The starting design was a 115-residue nanobody (VHH) against a ubiquitin-like domain-containing protein from Flavobacteriaceae. It sat with its CDR2 along the edge of a target strand and reached across to the neighbouring helix. Nothing was tested at the bench, so all structures and binding outcomes are computed predictions.

Target sequence (possibly one domain of the protein): MADVTVNFKHPTDGRVISVTLDDSMTGQEVIGELIANEFVPASSEGYNIAIKGGRQLTNGKTLLENEVKDNDTIRVIPATDAGNITF

Starting nanobody: EVQLVESGGGLVQTGDSLRLSCAASGSNFDDDIFAWFRQAPGKQRELVARVRTSSFRIYADFAKVRFTISRDTAKQTVYLQMSSLRPEDTAVYYCAVPRRGLWYWGQGTQVTVSS

Here is the predicted structure of the unmutated complex.
Amino acid sequence: MADVTVNFKHPTDGRVISVTLDDSMTGQEVIGELIANEFVPASSEGYNIAIKGGRQLTNGKTLLENEVKDNDTIRVIPATDAGNITF
Amino acid sequence: EVQLVESGGGLVQTGDSLRLSCAASGSNFDDDIFAWFRQAPGKQRELVARVRTSSFRIYADFAKVRFTISRDTAKQTVYLQMSSLRPEDTAVYYCAVPRRGLWYWGQGTQVTVSS
Repeated sequence: MADVTVNFKHPTDGRVISVTLDDSMTGQEVIGELIANEFVPASSEGYNIAIKGGRQLTNGKTLLENEVKDNDTIRVIPATDAGNITF
Repeated sequence: EVQLVESGGGLVQTGDSLRLSCAASGSNFDDDIFAWFRQAPGKQRELVARVRTSSFRIYADFAKVRFTISRDTAKQTVYLQMSSLRPEDTAVYYCAVPRRGLWYWGQGTQVTVSS
């Protein structure tokens, strides 16, 4: 396992934090740490993460499997931004 | 109740390295978030780095290259390794733990970097 340093961009206020993390963490584990570290609030809808200007990461795969590279900027996206359910 | 005791500060020269220590007692060390803050004279206290697990370490932009946060569960101690110190790094450095909307602070350790 190896460290990777990335930048997370807050979904609404544009804050960016730099994080050094284990590339064996899954996207879901990363989201869990962002919530636990109070970067984003807990959400029943959840979050997705996406490389800036590119692809959304698969939450069940590791950062290594998602091909995350050193210095990537990763946007945190509330699941509610992806769509609405009308009933 | 959590108690935090910082140590390792001192007077150093530009370009030197220094390791700060924060001994934690009365905490649930494995579950707590630990952070280092600093406060330079006339400035607001600012985050330097924080860690919950060793695999997820957050840095302020000014610290991400030159500073490393780490923790040693066996010693219940959190470290801040500072390298390539500059006069702008002169500040009181505080160890802190957030709990239920409150921050618990240590007494601080002075770091002075001479030119």

Numbering is sequential along each chain and follows no antibody scheme. The binder's S55, R57 and Y59 made backbone hydrogen bonds to the target's D22, T20 and S18, and R57 also formed a salt bridge with target D3. Binder F56 lay between strand and helix, with I58 against target I17 and N37. At the helix, binder R50 hydrogen-bonded to the backbone of target N37, while R52 paired with target E33 and rested on A36. Framework residue K64 touched target S18. Each trial edited the baseline, meaning the best design up to that point.

Trial 1 was F56H. The binder's phenylalanine had been nestled among target F8, V19, L21, M25, E33, L34 and N37. Predicted binding suffered, and the model could not place the variant with confidence. Histidine is smaller and more polar, which probably suited this largely hydrophobic pocket poorly.

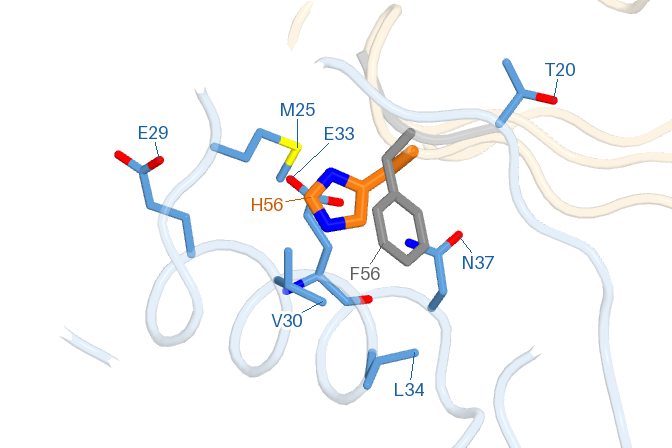
F56H overlaid on the earlier pose near target M25, E33, L34 and N37, with the old side chain gray, the new one orange and target residues blue. Throughout, dashed lines are the polar contacts of just the one model drawn; the discussion ignores those that don't recur across predictions.

Trial 2 was R99H, at a CDR3 arginine with no stable contact to the target. Versus the baseline, it was predicted to bind better, and it was carried forward. The histidine made no lasting contact either, and binder K64 came away from target S18, so the contacts did not explain the gain.

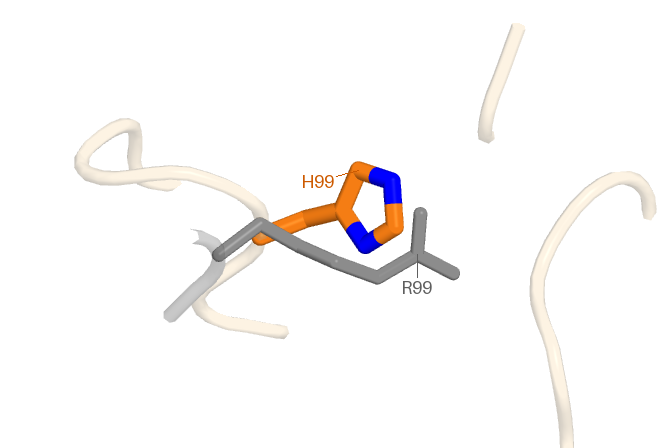
R99H, with no target residue near enough to draw.

Trial 3 was S55T in CDR2. The serine had a backbone hydrogen bond to target D22 and, in this baseline, lay against D22 and M25. With the edit applied, binding was expected to be reduced. Threonine kept both interactions with D22 but lost M25. Its extra methyl group may have prevented the loop from settling as closely.

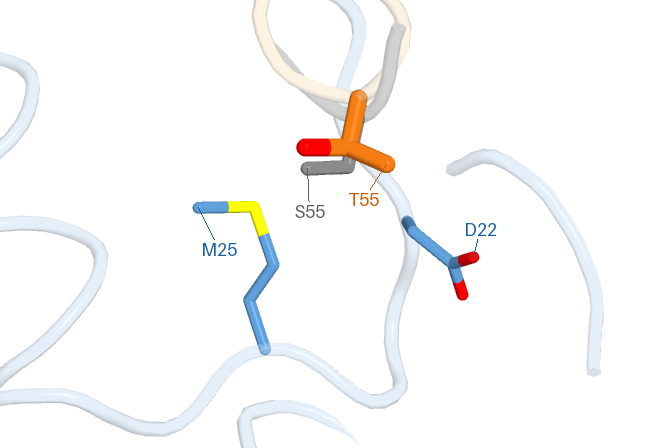
S55T beside target D22 and M25.

Trial 4 was Y59G. The CDR2 tyrosine had bonded through its backbone to target S18 and leaned on T20. Computationally, the variant bound far less well than the baseline, and no reliable pose emerged. Glycine can make the same backbone bond, but it offers no side chain for packing and is much more flexible, which may have loosened the strand pairing.

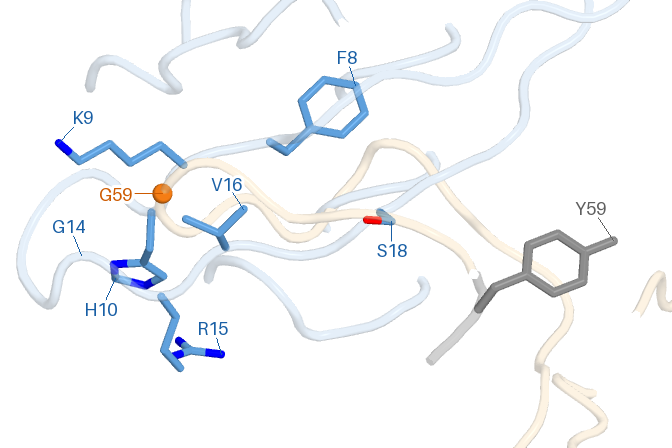
Y59G overlaid on the earlier pose, near target F8, V16 and S18.

Trial 5 was R57Y, at the binder arginine that formed a salt bridge with target D3 and a backbone bond with T20. The edit likely made the nanobody a much looser binder, and its placement became uncertain. The positive charge was gone, though fitting a broad, rigid ring beside the target strand may have been the greater problem.

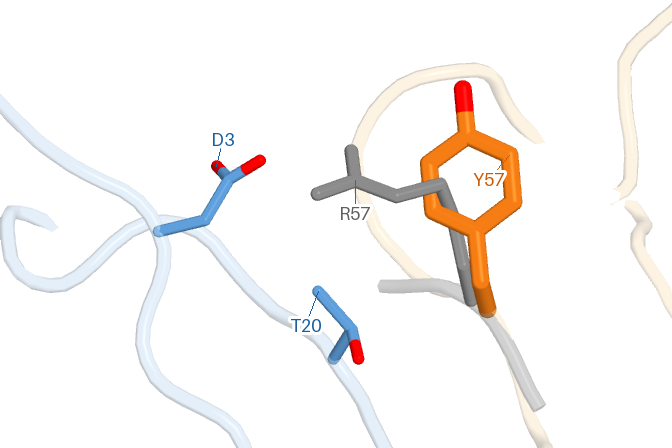
R57Y with target D3 and T20.

Trial 6 made the change T53I in CDR2, where threonine rested against target E33. The predicted outcome was an improvement, and the baseline became R99H+T53I. Isoleucine stayed against E33, while binder K64 regained target S18 and binder S55 lost M25. The larger nonpolar side chain may have covered the hydrocarbon part of the glutamate better.

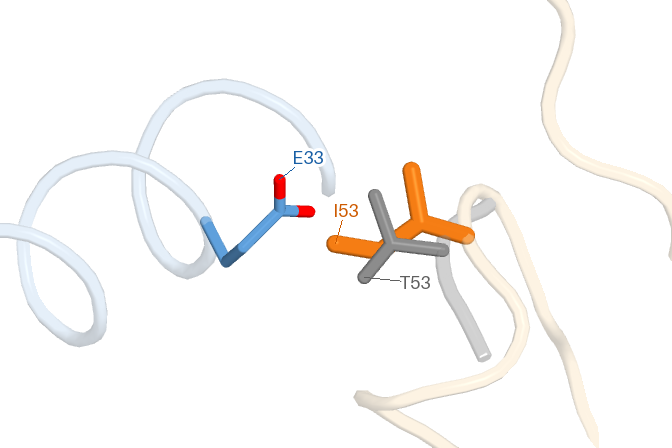
T53I next to target E33.

Trial 7 was S54P, at a CDR2 serine that had no persistent contact with the target. Modelled binding was essentially unaffected, and the edit was not kept. Proline also stayed clear of the target, although binder R57 now lay against target T20. The loop apparently tolerated a more rigid residue here without benefiting from it.

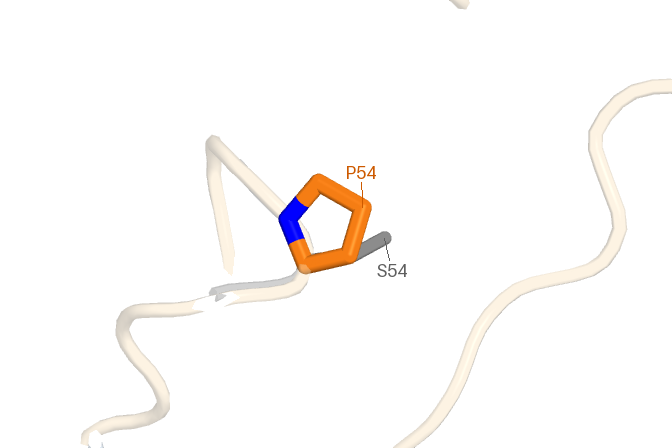
S54P, with no target residue within drawing range.

Trial 8 was F56W. In this baseline the binder's phenylalanine contacted target V19, L21, M25, E33, L34 and N37. The variant was predicted to bind far worse than the baseline, and it had no trustworthy pose. Tryptophan is aromatic too, but its double ring was probably too bulky to sit there without disturbing the surrounding interface.

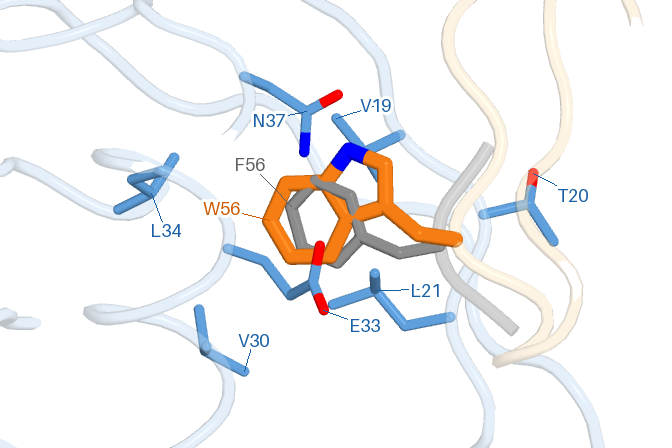
F56W among target V19, L21, V30, E33, L34 and N37.

Trial 9 was F56Y, which added a hydroxyl to the same ring between the target's strand and helix. With it applied, computed binding was greatly reduced, and the model settled on no convincing complex. The hydroxyl both lengthens the side chain and needs a hydrogen-bond partner, and a snug, mostly nonpolar pocket may have accommodated neither demand.

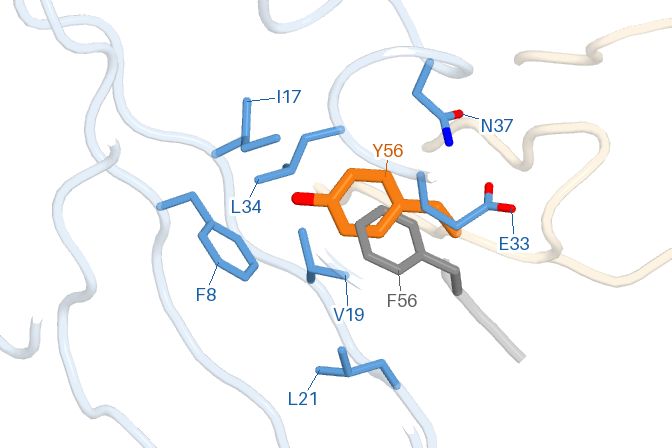
F56Y overlaid on the earlier pose, with target F8, V19, L21 and L34.

Trial 10 was R57T, again replacing the binder arginine that paired with target D3 and bonded to the backbone of T20. In the model, it bound very unfavorably compared with the baseline and could not be docked confidently. Threonine generally suits strands, but here a short, polar side chain may have been a poor substitute for the long hydrocarbon stem of arginine.

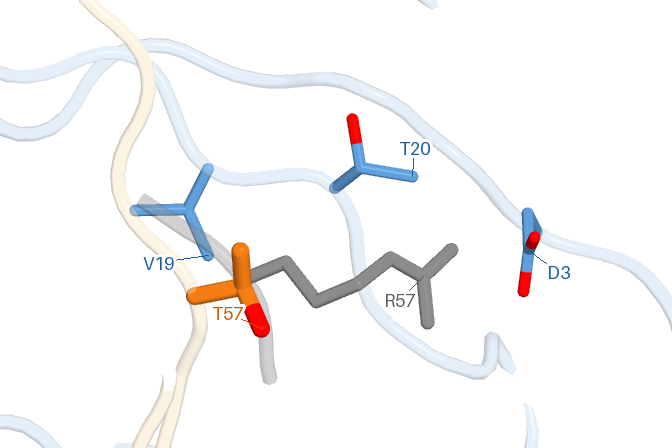
R57T overlaid on the earlier pose, beside target D3, V19 and T20.

Trial 11 was I58F. This CDR2 isoleucine fitted against target I17 on the strand and N37 on the helix. The edit was predicted to give a far looser binder, with no dependable pose. Phenylalanine kept the position hydrophobic, so size and shape were the likelier causes: a ring could have pushed the adjacent backbone bonds apart.

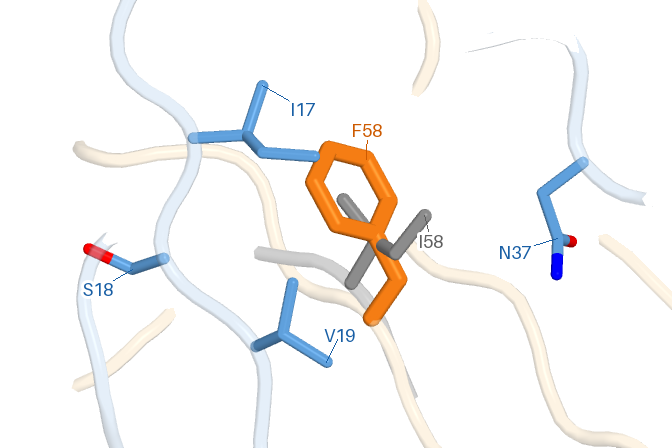
I58F near target I17, S18, V19 and N37.

Trial 12 moved to CDR1 with I33V, where the binder's isoleucine touched target N37. The computed outcome was no real change, and the baseline stood. Valine still reached N37, though binder Y59 lost its contact with target T20. The extra carbon of isoleucine seemed to matter little.

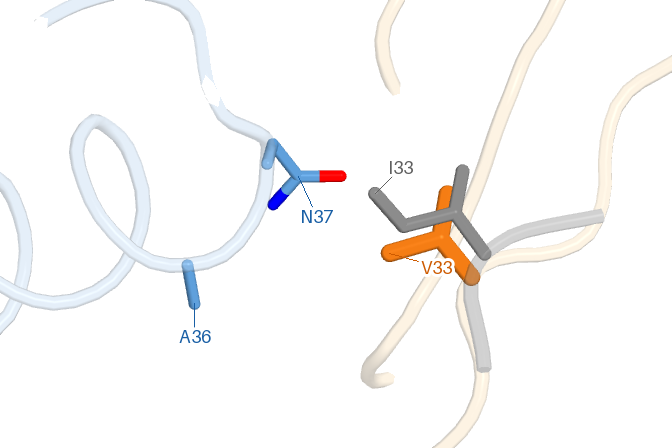
I33V beside target A36 and N37.

Trial 13 was R50H, at the CDR2 arginine that hydrogen-bonded to the backbone of target N37. Predicted binding suffered badly, and the binder's position was left in doubt. Arginine is long and well suited to donating a hydrogen bond to a carbonyl at the end of a helix. The shorter, mostly neutral histidine probably could not reach.

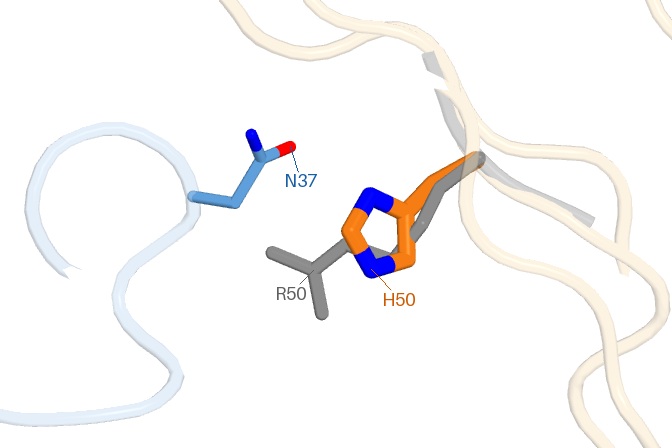
R50H overlaid on the earlier pose, with target N37.

Trial 14 was F56L, replacing the binder's ring among target V19, L21, M25 and L34 with a branched aliphatic group. Versus the baseline, it was expected to bind far worse, and no confident arrangement was found. Hydrophobicity alone did not appear sufficient, perhaps because leucine fills less space and lacks a flat face.

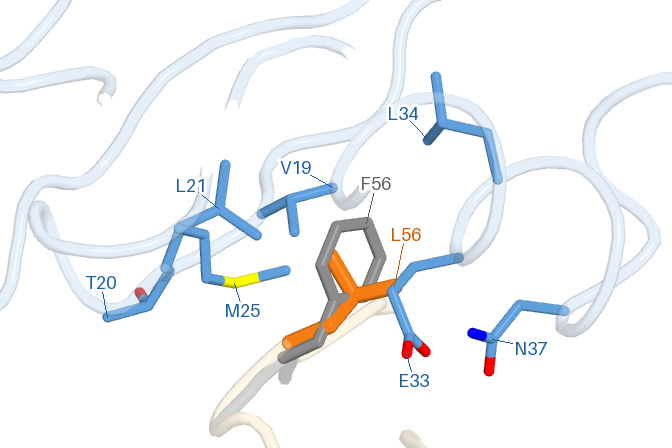
F56L among target V19, L21, M25, E33, L34 and N37.

Trial 15 was F56M, putting a flexible nonpolar chain where phenylalanine had occupied that same target pocket. Binding was predicted to be sharply reduced, again without a credible pose. Methionine can adapt to many cavities, but it presumably could not reproduce the fit of a rigid ring.

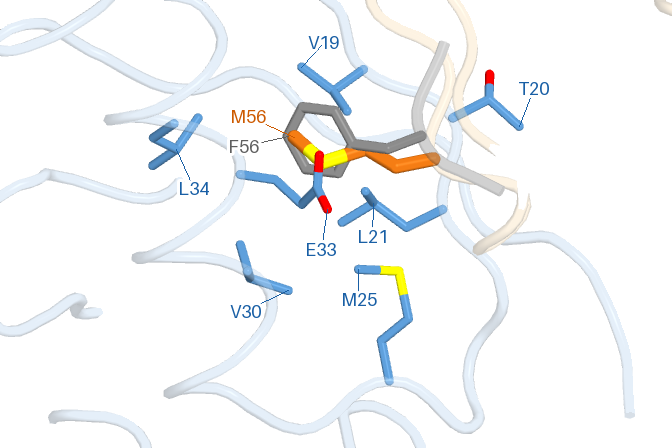
F56M with target V19, L21, M25, V30 and L34.

Trial 16 was P98R in CDR3, where the proline made no steady contact with the target. Computationally, the variant bound favorably compared with the baseline, which became R99H+T53I+P98R. The arginine formed a salt bridge with target E38, in the loop just past the helix, and binder S55 regained its packing against target D22. The new charge pair was the likely source of the gain, although removing proline may also have freed the loop.

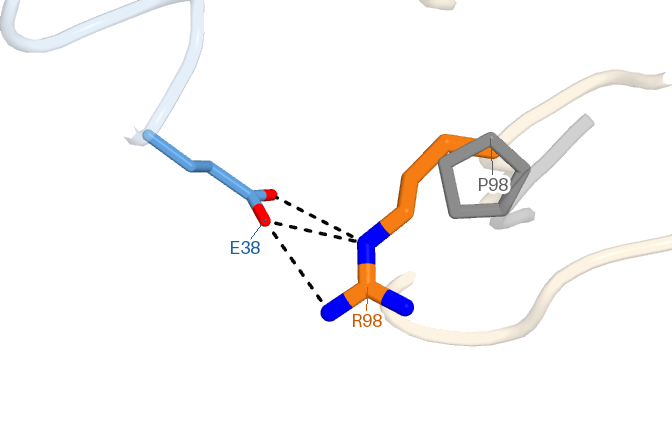
P98R and target E38.

Trial 17 revisited F56W on the updated baseline, where the phenylalanine still touched target V19, L21, M25, E33, L34 and N37. The edit likely made the nanobody a far looser binder. This time there was a pose to inspect. Tryptophan kept the old contacts and added target F8 and V30, while binder S55 reached target M25 and binder R57 gained a salt bridge to target D22. However, binder I58 lost target I17 and N37, and binder Y59 lost its backbone bond to S18. The larger ring seemed to lever that end of CDR2 off the target, costing more than the added contacts returned.

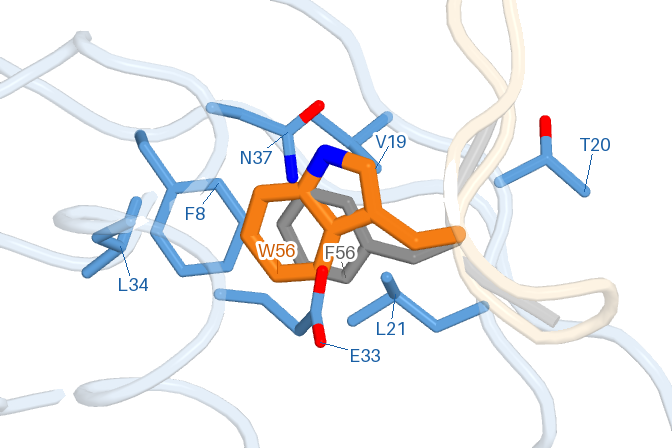
F56W on the updated baseline, among target F8, V19, L21, E33, L34 and N37.

Trial 18 made the change R57L. The binder's arginine had its salt bridge to target D3, plus a backbone bond and packing with T20. The predicted outcome was little or no change, and arginine was retained. Leucine kept only the backbone bond; elsewhere, binder S55 no longer packed against target D22, nor binder F56 against N37. The D3 salt bridge therefore looked dispensable on this baseline. Leucine may have mimicked the arginine's stem better than tyrosine or threonine, but those were tried before P98R, so the comparison was imperfect.

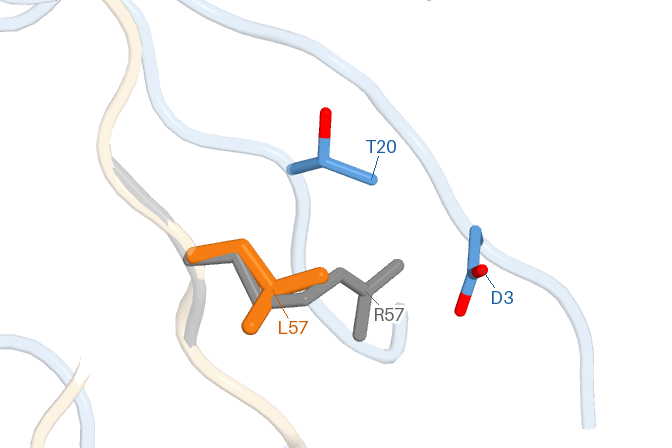
R57L beside target D3 and T20.

Trial 19 was I53T, restoring the binder's original residue where isoleucine lay against target E33. Modelled binding suffered. Threonine kept that contact and even added a hydrogen bond to E33, while binder S55 lost its packing on target D22. An exposed hydrogen bond competes with water and may have been worth less than the nonpolar cover, consistent with trial 6.

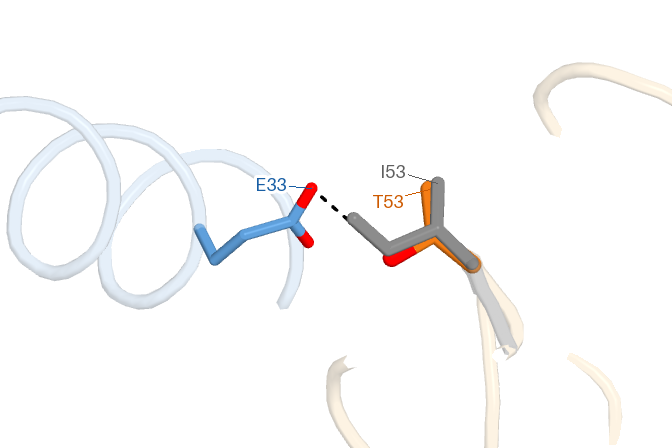
I53T next to target E33.

The best design overall was the one from trial 16, carrying T53I+P98R+R99H. It was predicted to bind far better than the start, with a confidently modelled interface.

Final nanobody: EVQLVESGGGLVQTGDSLRLSCAASGSNFDDDIFAWFRQAPGKQRELVARVRISSFRIYADFAKVRFTISRDTAKQTVYLQMSSLRPEDTAVYYCAVRHRGLWYWGQGTQVTVSS

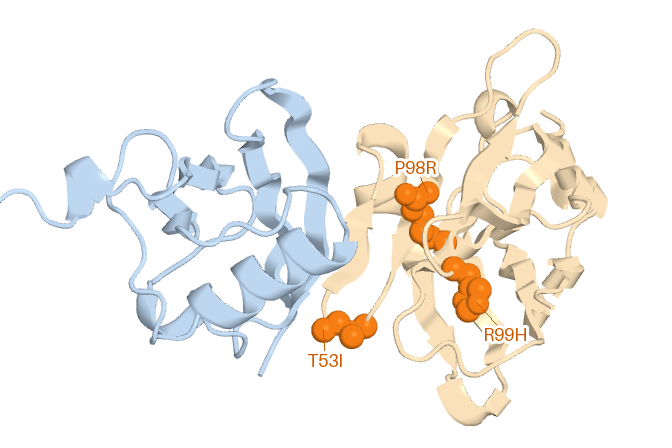
The whole final complex, with the target pale blue, the binder pale orange and the side chains that differ from the start as orange spheres.

Against this target, the predictions favored a CDR2 whose backbone paired with the exposed strand, through binder positions 55, 57 and 59 to target D22, T20 and S18. Binder position 56 needed phenylalanine in the pocket lined by target V19, L21, M25 and L34, since every smaller, larger, more polar or more flexible replacement tried fared worse. Around it, the model preferred serine to threonine at 55, isoleucine to phenylalanine at 58, and tyrosine to glycine at 59. Position 57 accepted arginine or leucine, whereas tyrosine and threonine were strongly disfavored.

Along the target's helix and the loop after it, the favored design placed binder R50 at the backbone of N37, R52 at E33 (an arginine that was never varied) and R98 at E38, with a nonpolar isoleucine at binder position 53 against E33. Histidine was preferred to arginine at binder position 99 for no visible reason, and the substitutions at binder positions 33 and 54 made little difference. The predicted gains came from the margins of the interface. The things to avoid were shortening R50, changing the ring at 56, and adding bulk or flexibility that could disturb the strand pairing, even where the edit brought extra contacts.